User: The target is a plasmid stabilization protein from Methanobacteriaceae: MNYKLFEHDKAKKFFKKHEKNKKLLLRINKEYKNILKNPFNSAYKELNSVKCPKCHRARVGNYRIIFYISERKGFIEIIDIIPRKDDYKLF

My starting antibody Fv, numbered sequentially along each chain, is: VH: QVQLQQSGPRLVRPSQTLSLTCAISGDSVSTSRVLWNWIRQSPSRGLEWLGYTTVDGGQKNDYAVSVKSRITVNPDTSRNQFTLQLNSVTPEDTALYYCARLENGIEFTYWGQGTLVTVSS VL: QSALTQPASVSGSPGQSITISCTGTSSVGFSNNPVSWYQQHPDKAPKVLLYYVNERYSGVSSRFSGSKSGNTASLTISGLQAEDQADYHCSSEDFGGTEVFGGGTKLTVL

A model of the two together, with the target as the first chain:
């Protein structure tokens, strides 16, 4: 299935904050492509969150990409990119 | 051309069950990549999505949290229609009820004509 | 109250452009990207105009366009016409898969 990709402002802020770390941003963008290709990969574990029952996470180095999948409307939204060490609370 | 025709009572007493029917012409309730929805509208709450049914790949349902304990939406393939049942109604359930066809990847592209249901003693 | 906030009313004159805003009011369980827009004339069911922020549904005039910046989506109607007088609703899907509608905006064409 071809999903349309959307980015939440939190994810856009991550890119601005790390704009000089080109290597990290290339890895994040590559993982975006992997998510679009197979968003239900078993490596993308569900986020245990009452606030986002349909959210998943993908690991990129020391970070997690948090994303939402809408199967019925055919889109994926990248919600946030956070350090793996943090307990995530959805905003 | 797809057309959704609604039917059902316009007055329901508190604590009773509200039942509405949406008859489909120009399409099948079993059409792939389509969800059959109920949406209501009131001055105080605006447009409010209630839930859907689909029979594409087996019957699936999902309902809004606010009504999940009281609502059932069912397809009827033999009559090419789908229904809404909302139990234990109160005056706050008074609204204009619409059925609507959600086309996957687009939106609610076809709507019924609307049924104004009053919940009153 | 709706998690998507719209102004209650806007007005414009024929030929002008107007913009209707839709702002997410909660960070919990709501997606504010993508957004859809519906037009509703009196005594009629809503009719989809835009989805995925700015994709026009079949037959919708190019006078209708959408954009999104931050937590705010906008519907712009250019070349305003008398028939554009209607209620306009934004909608989005929350993170639990629930459809959420804004409170609606009444557009008056003067």
């Amino acid at each position: 299935m071809n999903y349309k990709l959307f980015e939440h402002d939190k994810a856009k802020k991550f890119f601005k904050k790390h704009e000089k770390n080109k290597k990290l941003l290339l890895r994040i963008n590559k993982e975006y492509k992997n998510i679009l290709k197979n968003p239900f990969n078993s490596a993308y574990k569900e986020l245990n969150s009452v606030k986002c029952p349909k959210c998943h996470r993908a690991r990129v180095g020391n970070y997690r990409i948090i994303f939402y999948i809408s199967e019925r409307k055919g889109f994926i939204e990248i919600i946030d990119i956070i350090p793996r060490k943090d307990d995530y609370k959805l905003f | 051309q797809v057309q959704l025709q609604q039917s059902g009572p316009r007055l329901v007493r508190p604590s009773q069950t509200l039942s509405l029917t949406c008859a489909i012409s120009g399409d099948s309730v079993s059409t792939s990549r389509v969800l059959w929805n109920w949406i209501r509208q009131s001055p105080s709450r605006g447009l409010e999505w209630l839930g859907y049914t689909t029979v594409d790949g087996g019957q699936k349902n999902d309902y809004a949290v606010s009504v999940k304990s009281r609502i059932t939406v069912n397809p009827d393939t033999s009559r090419n229609q789908f229904t809404l049942q909302l139990n234990s109604v109160t005056p706050e359930d008074t609204a204009l009820y619409y059925c609507a066809r959600l086309e996957n990847g687009i939106e609610f592209t076809y709507w019924g004509q609307g049924t104004l249901v009053t919940v009153s003693s | 109250q709706s998690a998507l906030t719209q102004p209650a009313s806007v007005s414009g004159s024929p030929g002008q452009s107007i913009t209707i805003s839709c702002t997410g009011t909660s960070s919990v369980g709501f997606s504010n990207n993508p957004v859809s827009w519906y037009q509703q004339h009196p005594d009629k069911a809503p009719k989809v105009l835009l989805y995925y922020v700015n994709e026009r549904y079949s037959g919708v005039s190019s006078r209708f366009s959408g954009s999104k910046s931050g937590n705010t989506a906008s519907l712009t109607i250019s070349g305003l016409q008398a028939e554009d007088q209607a209620d306009y609703h934004c909608s989005s899907e929350d993170f639990g898969g629930t459809e959420v509608f804004g409170g609606g905006t009444k557009l008056t064409v003067l």

All structures and binding outcomes here are computed, not measured.

Would ordering light S27T/Y52V/G97S give me a better predicted binder? Light Tyr52 lies against target Lys4, Phe6 and Phe75 and hydrogen-bonds to the Lys73 and Gly74 backbone. Light Gly97's backbone bonds to target Arg72, while light Ser27 has no lasting contact.

Expert: No, a worse one is predicted, so the start remains the reference, the design each step builds on. No reliable pose emerges. Valine may be too short to replace tyrosine, but the mutations cannot be separated.

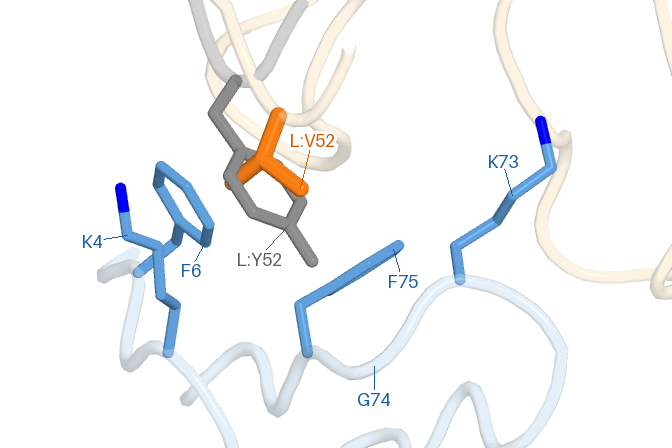
Light Y52V near target Lys4, Phe6 and Phe75, with the old side chain gray, the new orange and the target blue. Only one of the repeated predictions is pictured each time, with dashes for its possible hydrogen bonds; some don't hold up in repeat predictions, and the text doesn't count them.

User: How does heavy E107Q with light E55D change affinity? These glutamates form salt bridges with target Lys73 and Lys4, respectively.

Expert: It is predicted to lower it sharply. The pose is uncertain, but removing one charge and shortening the other's reach could undermine both bridges.

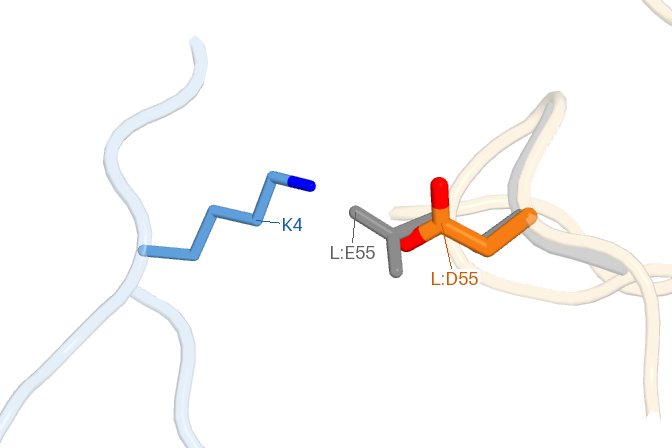
Light E55D beside target Lys4, overlaid on the reference pose.

User: How would binding shift with heavy N104D and light Y52R? Besides that tyrosine, this replaces heavy Asn104, which bonds to the backbone of target Glu71 and Arg72.

Expert: It is not expected to shift, and the reference stays. Heavy Asp104 only grazes the target, while light Arg52 still meets target Phe6 and the like-charged Lys4. The contacts don't explain this tolerance.

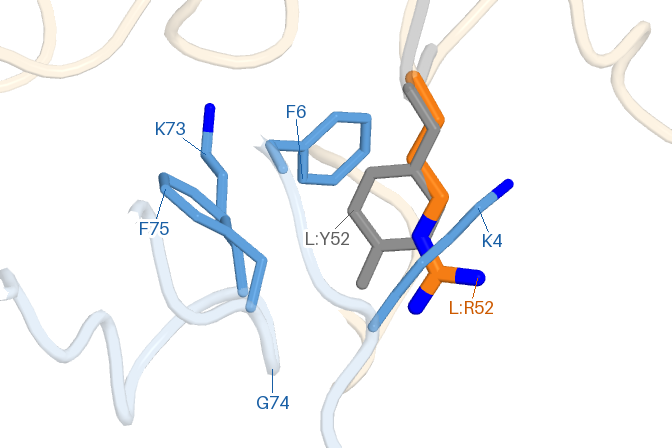
Light Y52R near target Lys4, Phe6 and Phe75.

User: What's heavy N104D with light N32K/F95L likely to do? Light Asn32 skims target His8 and Glu77, and light Phe95 rests on target Cys52, Tyr68, Ile79 and Leu90.

Expert: Likely nothing, by the prediction. Heavy Asp104 again loses its bonds, and light Leu95 keeps only target Cys52 and Tyr68. Light Lys32 against target His8 and heavy Asp62 bridging to target Lys54 may compensate.

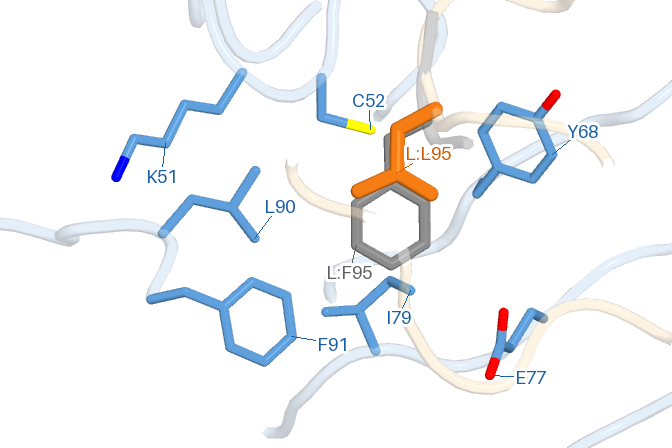
Light F95L near target Cys52, Tyr68, Ile79 and Leu90.

User: How's binding affected by light Y52Q/E93F/T98Y? Light Glu93 hydrogen-bonds to target Tyr68 and Ser70 and pairs with Arg72, which light Thr98 merely brushes.

Expert: Very negatively in the model, with no dependable pose. Losing the glutamate's polar network is a plausible cause, though the other mutations may contribute.

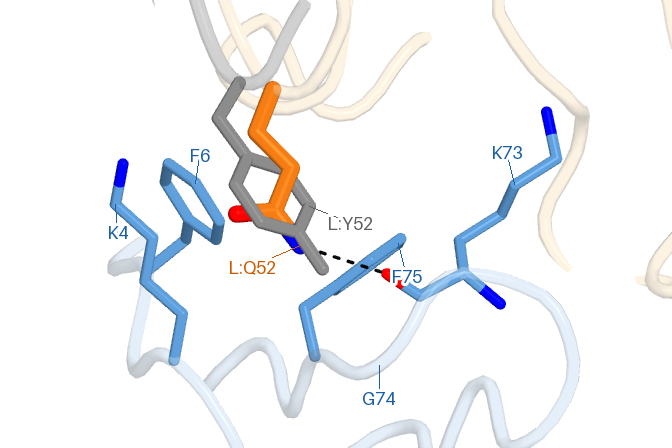
Light Y52Q near target Lys4, Phe6 and Phe75.

User: Would light N33R/E93L/G97I give me a better binder? Light Asn33 sits against target Glu77, and the other two residues engage target Arg72.

Expert: No, a far worse one is predicted, and its placement is unresolved. Leucine cannot supply the glutamate's charge, and isoleucine may distort a turn that suits glycine.

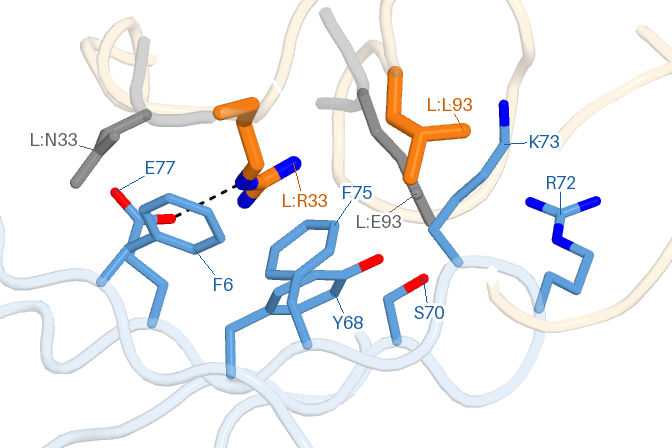
Light N33R/E93L near target Tyr68, Ser70, Arg72 and Glu77.

User: How does heavy G105L with light D94G change affinity? Heavy Gly105 grazes target Arg72 and Lys73, and light Asp94's backbone bonds to target Tyr68.

Expert: Predicted affinity falls. There is no trustworthy pose to inspect, but an added glycine might loosen the light loop.

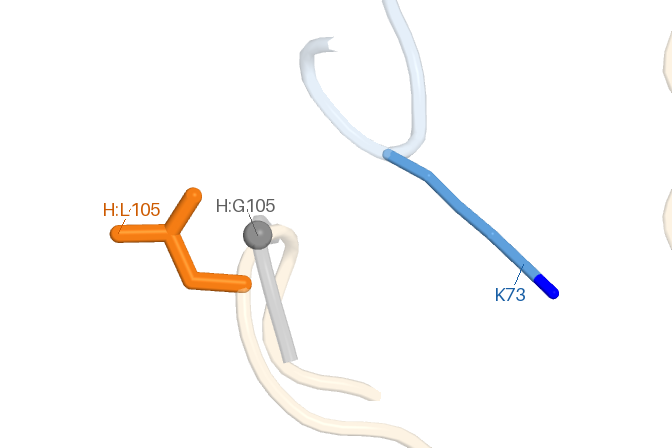
Heavy G105L beside target Lys73.

User: How would binding shift with light E55G/T98P? Light Glu55 pairs with target Lys4, and light Thr98 hardly reaches target Arg72.

Expert: It is expected to weaken. Light Gly55 has no stable contact and light Pro98 remains marginal, so the missing salt bridge may be responsible.

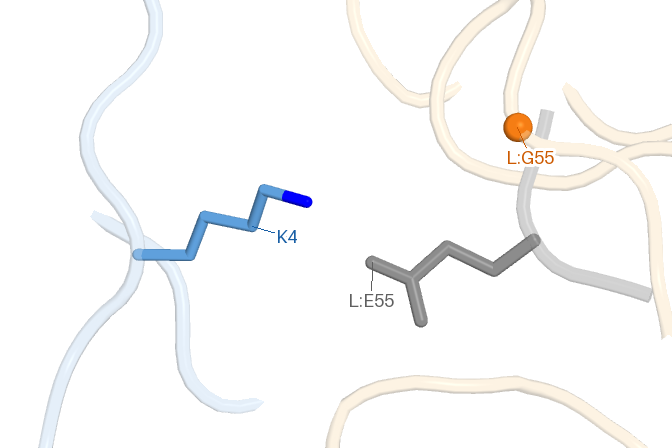
Light E55G beside target Lys4.

User: What's light D94T/F95Y likely to do? The old residues supply the backbone bond to target Tyr68 and the ring beside target Cys52 and Ile79.

Expert: Likely enhance predicted binding, and this becomes the reference. Light Thr94 keeps the backbone bond. Light Tyr95 retains most of the packing, trades target Leu90 for Phe91 and hydrogen-bonds to Glu77. Its hydroxyl may suit the polar rim of this hydrophobic patch, though neither mutation is tested alone.

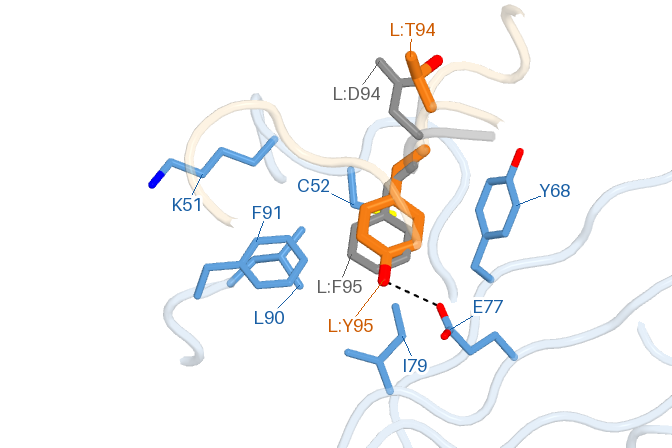
Light D94T/F95Y near target Tyr68, Glu77, Ile79 and Phe91.

User: How's binding affected by heavy L35S/G105L? Heavy Leu35 leans on target Arg72, and heavy Gly105 skims that same loop.

Expert: It isn't, really, in the model, so neither is kept. Heavy Leu105 gains a backbone bond with target Lys73 and covers Gly74. Target Arg72 still meets heavy Ser35 but trades packing with light Glu93 for heavy Tyr52. Heavy Lys60 and Asp62 gain salt bridges, so gains and losses may cancel.

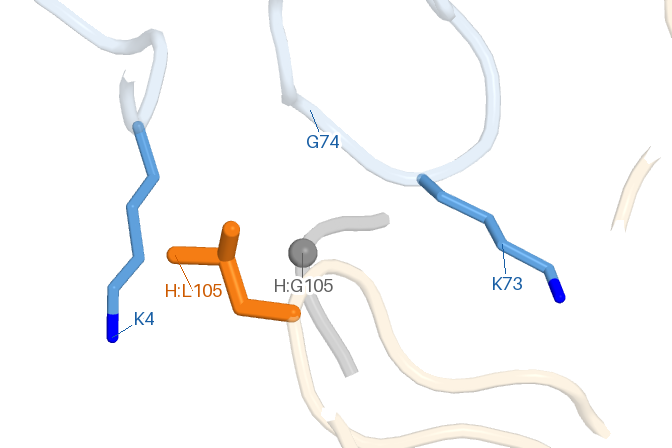
Heavy G105L near target Lys4, Lys73 and Gly74.

User: Would heavy R33N/N104R give me a better binder? Heavy Arg33 brushes target Met1, and heavy Asn104 bonds to the backbone of target Glu71 and Arg72.

Expert: No, an equivalent one is predicted, leaving the reference unchanged. Heavy Asn33 has no regular partner, while heavy Arg104 lies along target Met1 and Arg72, perhaps making up for the lost hydrogen bonds.

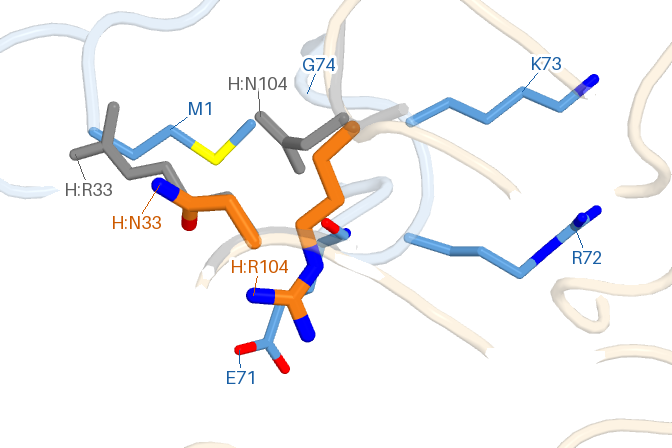
Heavy R33N/N104R near target Met1, Glu71 and Arg72.

User: How does heavy N104R with light N33Y/P34S change affinity? Light Asn33 now only grazes target Phe75 and Glu77, and light Pro34 rests on target Phe6 and Phe75.

Expert: It is predicted to raise it, making this the reference. Light Tyr33 spreads over target Phe6, Glu7 and Glu77, bonding to Lys12 and the Glu7 backbone. Light Ser34 retains target Phe75, and heavy Arg104 adds a bond to target Glu71's backbone. Heavy Lys60 and Asp62 bridge to target Glu71 and Lys54. The tyrosine plausibly covers surface that asparagine cannot, but this step doesn't isolate it.

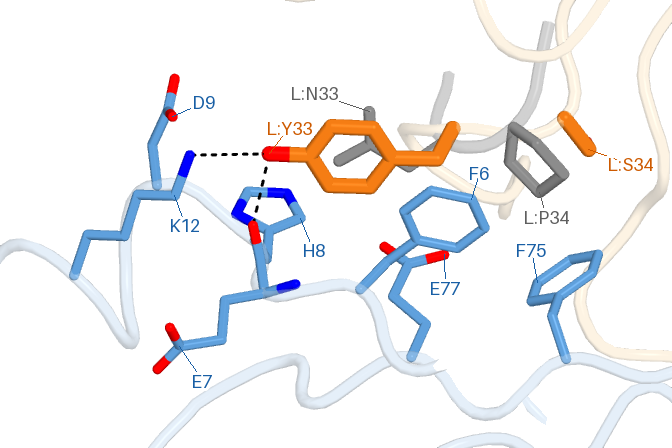
Light N33Y/P34S near target Phe6, Glu7, Lys12 and Phe75.

User: How would binding shift with heavy R104H and light V28S? Heavy Arg104 touches target Met1, Glu71 and Arg72, while light Val28 now has no persistent contact.

Expert: Modelled binding weakens. Heavy His104 keeps the packing but not the bond to target Glu71, and light Ser28 adds no contact. Heavy Asp62's bridge and light Asn32's contact with target His8 also disappear, so the cost may be distributed.

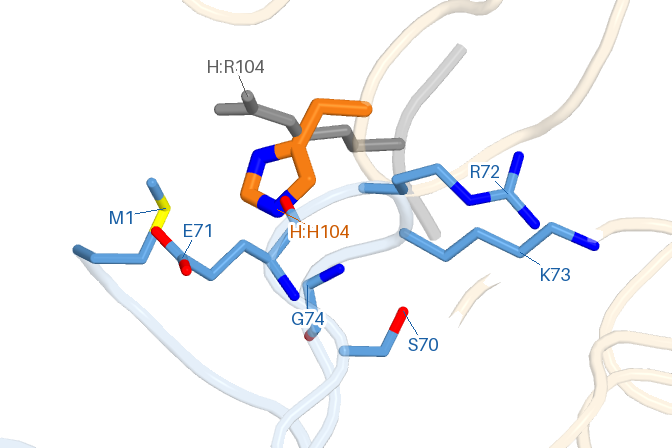
Heavy R104H near target Met1, Glu71 and Arg72.

User: What's light S31H/E99W likely to do? Light Ser31 touches target Phe75 and bonds to Glu77, and light Glu99 bridges target Arg72 and Lys73.

Expert: Likely diminish predicted binding greatly. Light His31 preserves the bond, although neighboring light Asn32 and Tyr33 lose contacts. Light Trp99 lies against both basic residues without balancing their charge, which may be the larger problem.

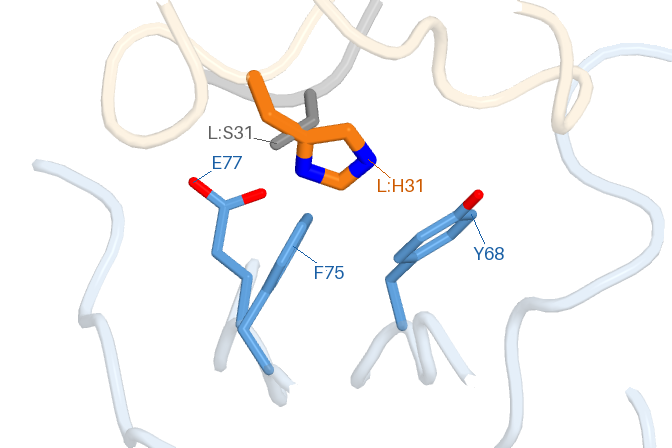
Light S31H near target Tyr68, Phe75 and Glu77.

User: How's binding affected by heavy D56S/G105L? Heavy Asp56 has no consistent contact, and heavy Gly105 now shares a backbone bond with target Lys73.

Expert: Positively, the prediction says, and both join the reference. Heavy Leu105 keeps that bond and settles against target Gly74, while heavy Ser56 stays unengaged. The added packing may help, but the same leucine appears in worse and unchanged variants, so context or its partner mutation seems to matter.

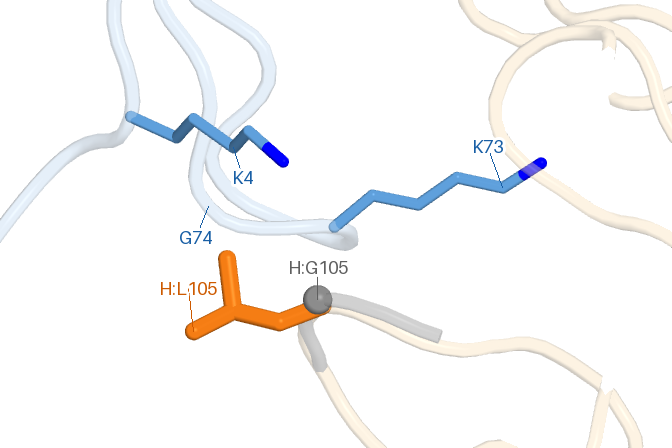
Heavy G105L near target Lys4, Lys73 and Gly74.

User: Would light S27G/Y33D/G97P give me a better binder? Light Ser27 skims target Lys51, light Tyr33 covers target Phe6, Glu7, His8 and Glu77, and light Gly97 bonds to target Arg72.

Expert: No, a much worse one is expected. Light Asp33 retains only target Phe6, light Pro97 loses the backbone bond, and light Gly27 is disengaged. Replacing a ring with an acid near target glutamates probably hurts, and proline may reshape its loop.

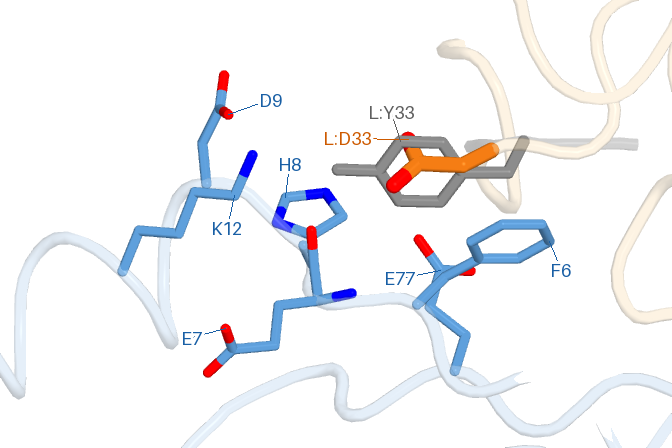
Light Y33D near target Phe6, Glu7, His8 and Glu77.

User: How does light S26E/G29D change affinity? Light Ser26's backbone bonds to target Lys51, and light Gly29 brushes target Lys51 and Phe91.

Expert: Computed affinity drops. Light Asp29 meets target Lys51 without a salt bridge, light Glu26 loses the bond, and light Asn32 releases target His8 and Glu77. The loop may shift to accommodate the acids.

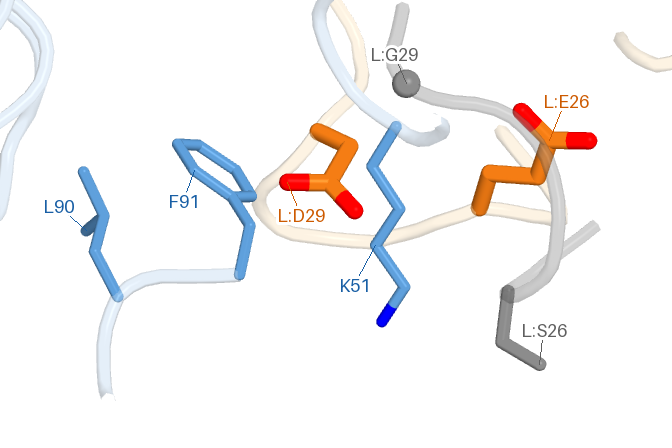
Light S26E/G29D near target Lys51, Leu90 and Phe91.

User: Which design comes out best, and what does this target want?

Expert: The best carries heavy D56S/N104R/G105L and light N33Y/P34S/D94T/F95Y. It has a confidently modelled interface and is predicted to bind far better than the start: VH: QVQLQQSGPRLVRPSQTLSLTCAISGDSVSTSRVLWNWIRQSPSRGLEWLGYTTVSGGQKNDYAVSVKSRITVNPDTSRNQFTLQLNSVTPEDTALYYCARLERLIEFTYWGQGTLVTVSS VL: QSALTQPASVSGSPGQSITISCTGTSSVGFSNYSVSWYQQHPDKAPKVLLYYVNERYSGVSSRFSGSKSGNTASLTISGLQAEDQADYHCSSETYGGTEVFGGGTKLTVL

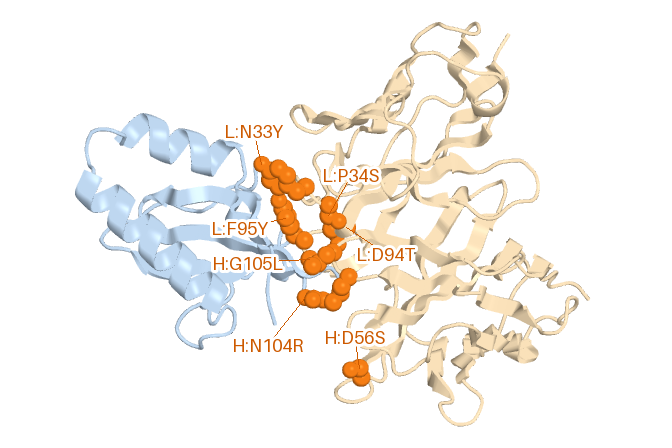
The final complex, with the target pale blue, the binder pale orange and side chains that differ from the start as orange spheres.

The predictions favor acids around target Arg72 and Lys73, namely light Glu93, light Glu99 and heavy Glu107. They also favor tyrosines, which combine broad packing with hydrogen bonds: light Tyr33 and Tyr52 around target Phe6, and light Tyr95 by target Tyr68 and Glu77. Heavy Arg104 and Leu105 fit the target loop from Glu71 to Gly74, though neither brings a gain in every combination.

They disfavor variants that neutralize those acids, shorten light Glu55, replace light Gly97 or add acids to the first light loop. Light position 52 accepts arginine in one combination, while variants with valine or glutamine fare worse. Every step combines mutations, so these individual preferences remain inferences.